Student: How does a binder grip a helical surface where hydrophobic side chains lie among arginines and glutamates? That is the problem posed by this site on an archaeal GTP-dependent dephospho-CoA kinase.

The target sequence is: MIRALHLPPGVRRRLKSPLGKLLDNSTPEEDLKELLSGRVVYSVGDKVSLRLLRLSLCPQVAIFDWKTKREPSPHALELKERLVEAGYTFLRCKNPPGGITEDAFGRVLEAIERGRRGERVALEVEGEEDLLALLFIRYGGEGSIVVYGQPAEGIVVVEVDSVTVKNIEALLRQMEADRNEN

The starting minibinder, 71 residues long, is: MSAFDLKELKDKMQDIYDNAPPEKKAKIQEAIDSLKEDLPLFARAIESDDEELKESIFNLFISHLLEVLNQ

Modelled complex:
Amino acid sequence: MIRALHLPPGVRRRLKSPLGKLLDNSTPEEDLKELLSGRVVYSVGDKVSLRLLRLSLCPQVAIFDWKTKREPSPHALELKERLVEAGYTFLRCKNPPGGITEDAFGRVLEAIERGRRGERVALEVEGEEDLLALLFIRYGGEGSIVVYGQPAEGIVVVEVDSVTVKNIEALLRQMEADRNEN
Amino acid sequence: MSAFDLKELKDKMQDIYDNAPPEKKAKIQEAIDSLKEDLPLFARAIESDDEELKESIFNLFISHLLEVLNQ
């Protein structure tokens, strides 16, 4: 699979810190609902996506990794059932670890565009989906919200504004070096 | 090649800038400049045979600029 962007160690280190506000696991459901209601929300990760759907907070686009059918987790099955029941359109892409492929890049952009037209989109990723959060911050639009899980700590909420967009632009440009690898 | 190409995209972005209120032109130009710097990331998708993907990318760029106008 051709990779459009590569994940260098400096960018990987930066991404260990939250890109936005960390809401720990004790945060009341009402606070989450108040923050996300009426907003365009992009969710990255199966656990955070499922949590939002259980609260009837339907993200405009939900991204999560595709699990092998031999051993599907109960959470993965519930997530897919809830997405189907909520009328989500399903897209798929391949994104092996260590970067962002052209396939994943294009499908994220397609998901955002279809979401802006009112579709609810679920993007199933064969591989790793976490770096795709960067694309939702960059291209999802100012005023949108990107949410992703921080294991053992809670949920990170990124309210997209011009400063955040510029910071993510800089990170993505550092990742462009992948196109120049021998 | 499709009807959605880089020239058409550039022309539409320029049209949005030209019709923007004077107080928004600086912010619109900044957004256009940022999208142009990203064009190498999209070039292969734009030149692909996947017409739905090309149209989605085109519409995404345009909707992004229109959202900047409305903020």

Tutor: It has to cover the oily groups while accommodating both kinds of charge. At the start, binder L41, F42 and L60 lie over the patch around target F105 and L109, while acidic binder residues, including D38 and D50, pair with target arginines. All structures and binding effects here are computed predictions, not laboratory measurements. Each mutant is made from, and compared with, the best binder so far, called the parent.

Student: Would E30W/L60W be expected to raise or lower binding?

Tutor: Lower it, most likely, so the parent stays. Binder E30 forms a salt bridge with target K166, and binder L60 nestles among target L109, I112, E113 and R116. The mutant cannot be placed reliably, so its contacts are unknown. A lost charge pair or excess bulk could be responsible.

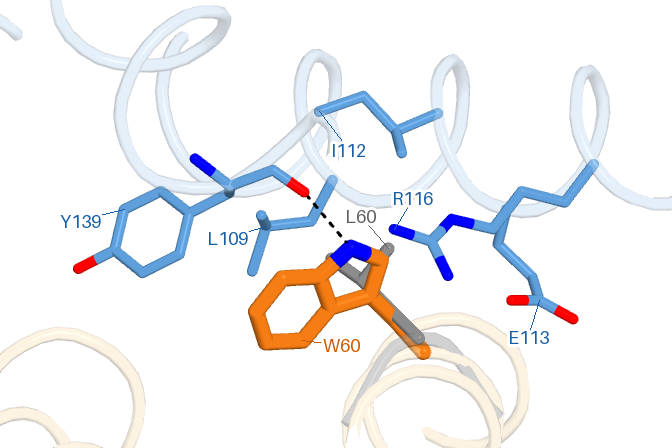
L60W is shown with target L109, I112, E113, R116 and Y139, with the old side chain gray, the new one orange and target residues blue. The close-ups each come from a single predicted structure, whose polar contacts are dashed; the text follows the consensus of the predictions, so the two can differ.

Student: Does L35F/L41F outperform the parent at binding?

Tutor: Yes, by a wide predicted margin, and it becomes the parent. Both positions are in binder helix 2. L35 only grazes target R138 and Y139, and F35 has no steady contact. L41 touches target L5, F105 and E176, whereas F41 meets target I2, L5 and F105. Binder S56 also gains a hydrogen bond to target E113. The larger ring plausibly covers the hydrophobic patch better, though the two mutations share the credit.

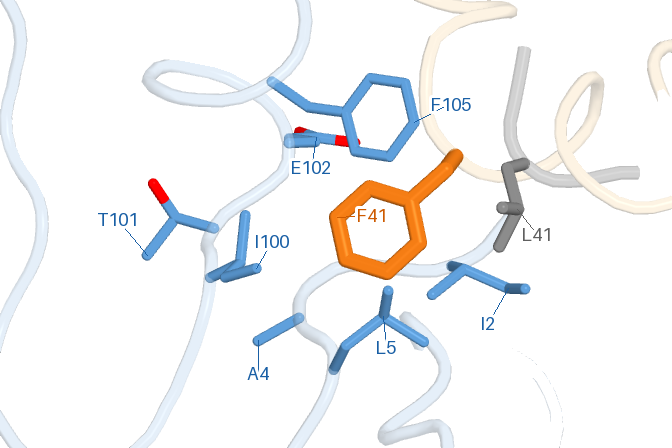
L41F is shown with target I2, A4, L5, I100, T101, E102 and F105.

Student: How would you characterise the impact of E37Y/F41L on the bound state?

Tutor: It is predicted to be destabilised. Binder position 37 trades its salt bridge with target R173 for simple packing there. The restored leucine still reaches target L5 and F105, but touches A4 in place of I2. That fits a preference for a ring at 41, without isolating it.

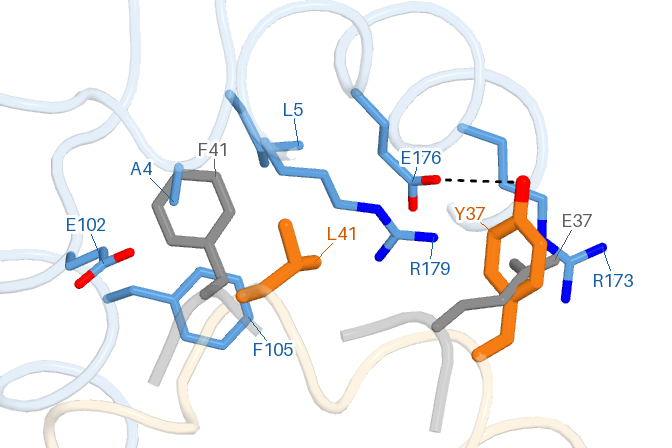
F41L and E37Y are shown with target residues including A4, L5, F105 and R173.

Student: Should F42Y/N59Y raise or lower binding?

Tutor: Lower it sharply, most likely. Binder F42 rests on target F105 and L109, but Y42 keeps only F105. In helix 3, binder N59 lies against target E113, which Y59 hardly reaches. A hydroxyl is costly to bury without a partner, which may count against Y42, but either tyrosine could be at fault.

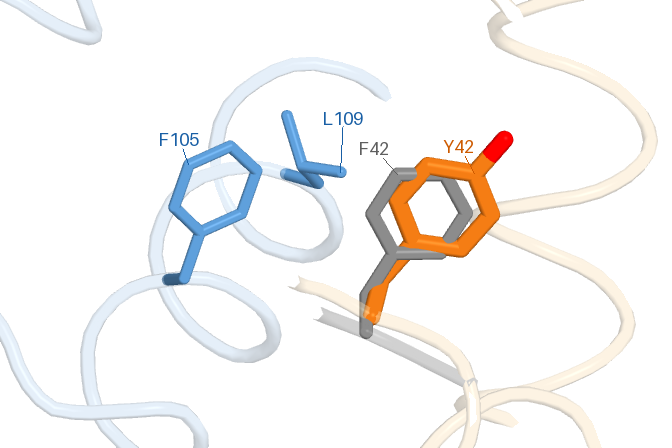
F42Y is shown with target F105 and L109.

Student: Does R44G outperform the parent?

Tutor: Yes, it is predicted to, and it is carried forward. Binder R44, in helix 2, touches target M1 and forms a salt bridge with target E102. Glycine gives up both and instead hydrogen-bonds to E102 through its backbone. Perhaps that close approach is worth more than a charge pair that requires pinning down a long, flexible side chain.

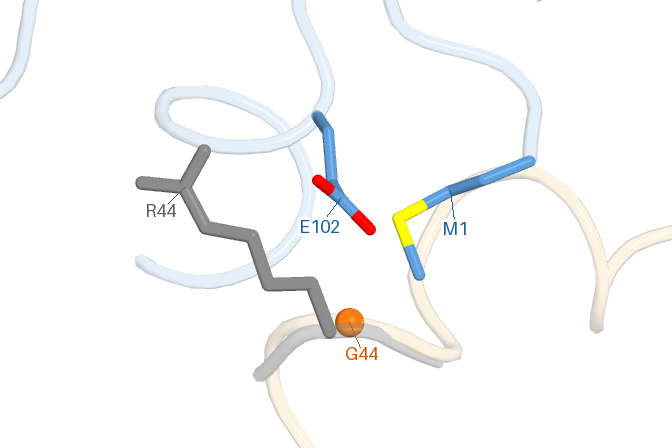
R44G is shown with target M1 and E102.

Student: What does F4Y/E37R do to the bound state?

Tutor: The modelled complex is stabilised, making this the new parent. Binder position 4, in a loop, has no lasting target contact with either ring. Binder E37 pairs with target R173, whereas R37 finds no steady partner. Binder L53 gains contact with target R107, while binder E30 loses its bridge to target K166. These contacts do not readily explain the gain.

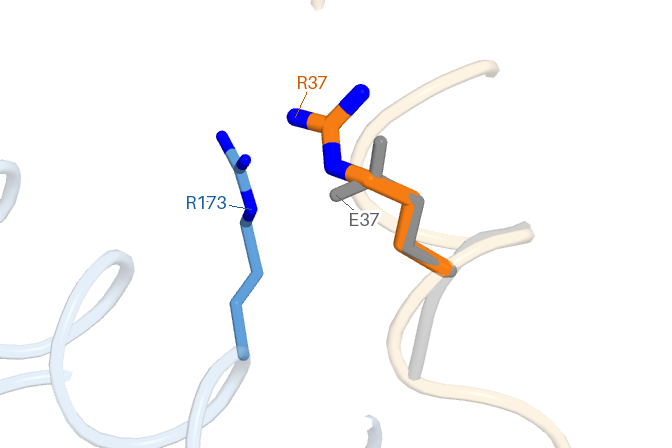
E37R is shown with target R173.

Student: Would you expect P40N to raise or lower binding?

Tutor: Lower it greatly, most likely. The proline, in helix 2, only brushes target E102, and the asparagine only brushes target R3. But binder F41 loses target F105 and binder F42 loses target L109, even as new contacts appear elsewhere. Proline restricts the backbone, so it may hold the neighbouring rings in position.

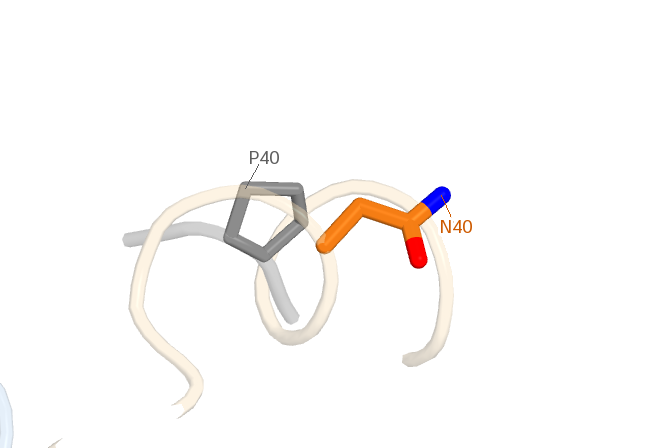
P40N is shown, with no target residue near enough to be drawn.

Student: Does A31M/F42L bind better than the parent?

Tutor: No, they are predicted to perform alike, and the parent stays. Neither alanine nor methionine at binder position 31 engages the target steadily. Leucine at 42 keeps the phenylalanine's contacts with target F105 and L109, as another hydrophobic side chain reasonably might.

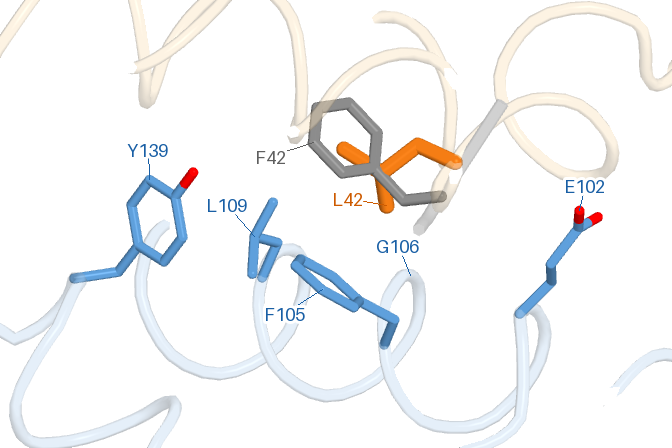
F42L, from A31M/F42L, is shown with target E102, F105, G106, L109 and Y139.

Student: How does F42L alone affect the bound state?

Tutor: It is predicted to destabilise it. Leucine again touches target F105 and L109, but binder D38 loses its salt bridge with target R138, and binder L53 leaves target R107. Leucine may fill the space less well than a flat ring. By inference, A31M compensates in the double mutant, though not through any steady contact of its own.

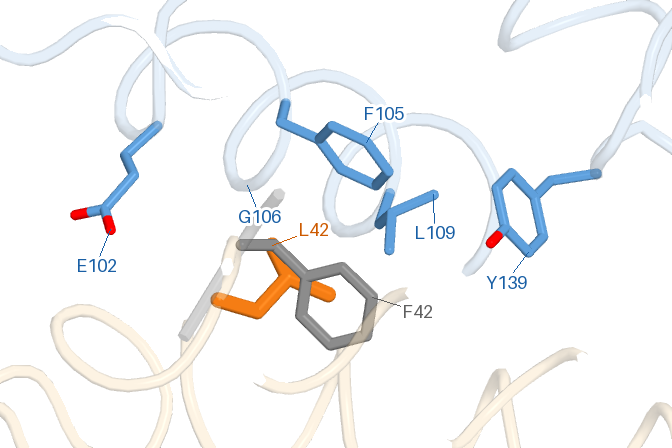
F42L alone is shown with target E102, F105, G106, L109 and Y139.

Student: Is F42L/F58Y likely to raise or lower binding?

Tutor: Lower it, by prediction. L42 retains target F105 and L109, while binder L53 again loses target R107. Binder position 58, in helix 3, makes no steady contact before or after. The result resembles F42L alone, with no sign of rescue by the tyrosine.

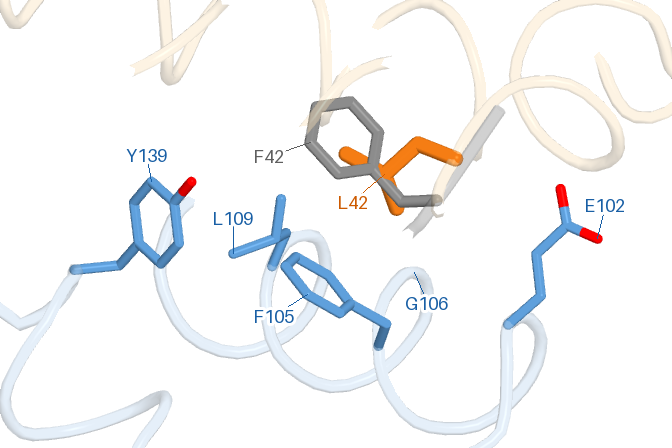
F42L, from F42L/F58Y, is shown with target E102, F105, G106, L109 and Y139.

Student: Does F42G/E67Q outperform the parent?

Tutor: No, its predicted binding is far weaker. With no side chain, G42 loses target L109 and scarcely meets F105. Binder E67 only skims target R116 in this parent, and Q67 has no steady contact. Removing the ring seems the likelier cause, since it would leave hydrophobic surface uncovered, but the two mutations are not separated.

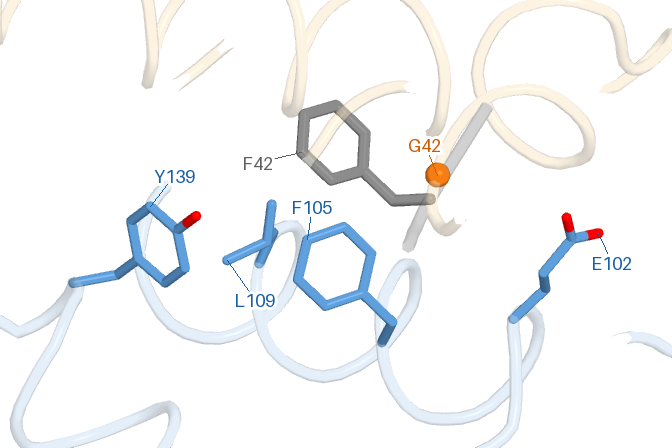
F42G is shown with target E102, F105, L109 and Y139.

Student: How would you describe the effect of L53I on the complex?

Tutor: The computed complex is less stable. Binder L53, in helix 3, lies across target G106, R107 and E110, and isoleucine keeps only G106 and E110. Binder D38 also ends up near the like charge of target E169. The two side chains are the same size, so shape probably matters: isoleucine branches closer to the backbone.

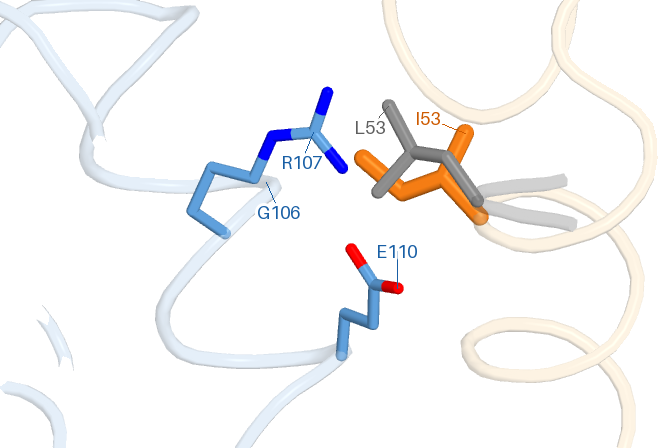
L53I is shown with target G106, R107 and E110.

Student: Would F42I/F61I be expected to strengthen or weaken binding?

Tutor: Weaken it, most likely. I42 still contacts target F105 and L109. However, binder F61 in helix 3 leans on target L109 and Y139, and I61 holds neither. The hydrogen bond from binder G44 to target E102 also disappears. Isoleucine may lack the reach of a ring, though the cost cannot be assigned to one position.

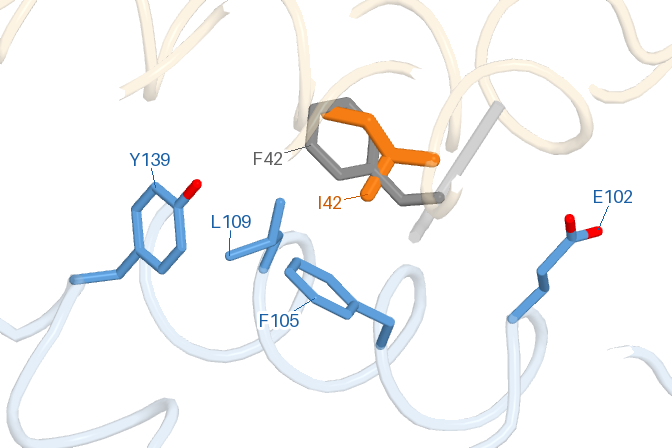
F42I is shown with target E102, F105, L109 and Y139.

Student: Does G44D/D50S beat the parent at binding?

Tutor: No, it is predicted to fall far short. In place of glycine's backbone hydrogen bond, D44 presses a negative charge against target E102. In the binder's loop, S50 loses the salt bridge that D50 makes with target R107. Added repulsion and lost attraction could both contribute.

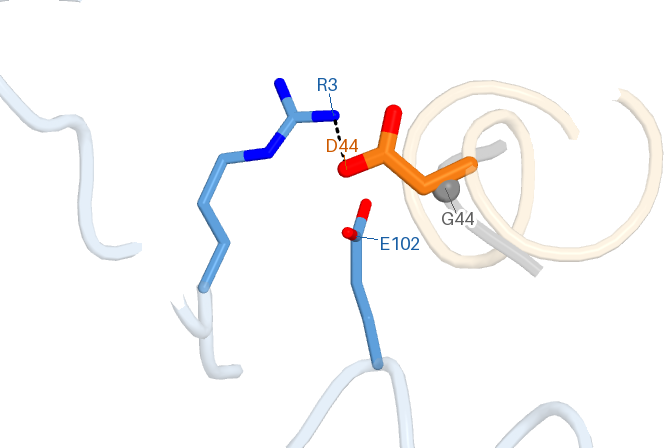
G44D is shown with target R3 and E102.

Student: What is the impact of F41L/A45G on the bound state?

Tutor: It is strongly destabilised in the prediction. In this parent, F41 contacts target L5, F105 and E176, while L41 contacts target I2, L5 and F105. Binder A45 lightly touches target E102 and G106, and G45 grazes only E102. Leucine offers less surface, and a second glycine beside binder G44 may loosen helix 2, but neither effect is isolated.

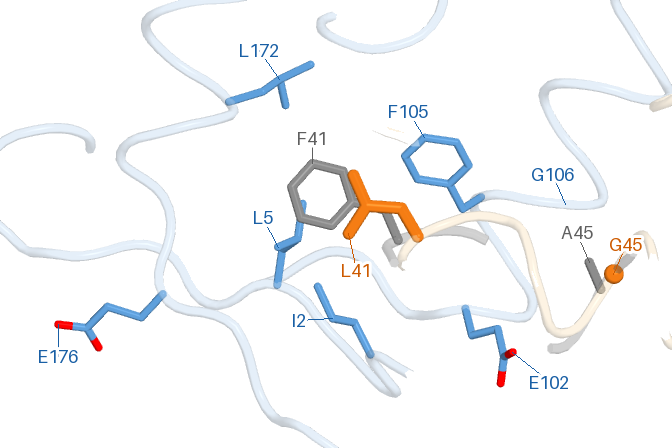
F41L and A45G are shown with target residues including I2, L5, E102, F105, G106 and E176.

Student: Which design comes out best overall?

Tutor: The one carrying F4Y/L35F/E37R/L41F/R44G. It is predicted to bind far better than the start, with a confidently modelled interface.

Its sequence is: MSAYDLKELKDKMQDIYDNAPPEKKAKIQEAIDSFKRDLPFFAGAIESDDEELKESIFNLFISHLLEVLNQ

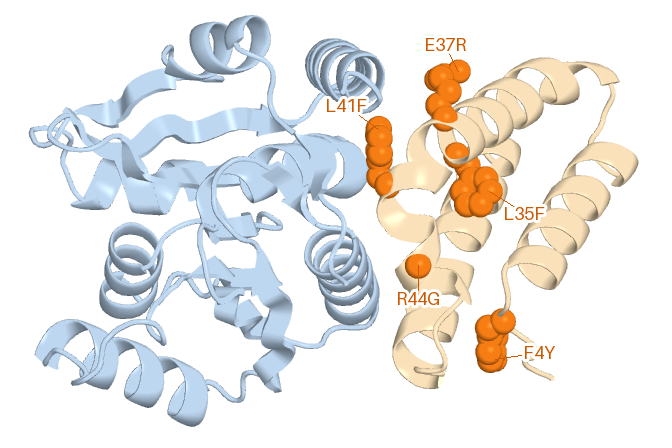
The final complex is shown with the target pale blue, the binder pale orange and the side chains that differ from the start as orange spheres.

Student: So what does this target want from a binder?

Tutor: The predictions favor a hydrophobic centre with polar partners around it. Binder F41 and F42 cover target L5, F105 and L109, with binder I57, L60 and F61 also gathering on L109. Proline is preferred to asparagine at binder position 40, and leucine to isoleucine at 53. At the rim, the best design pairs binder D38 with target R138 and Y139, and binder D50 with target R107. Binder S34, S56 and the G44 backbone hydrogen-bond to target R138, E113 and E102, respectively.

The predictions disfavor shrinking binder F42, even when the replacement touches the same residues. On the less certain evidence of paired mutations, they also disfavor smaller side chains at binder positions 41 and 61, tyrosine at 42, tryptophan at 60, glycine at 45, losing the acid at 50, and placing an acid against target E102.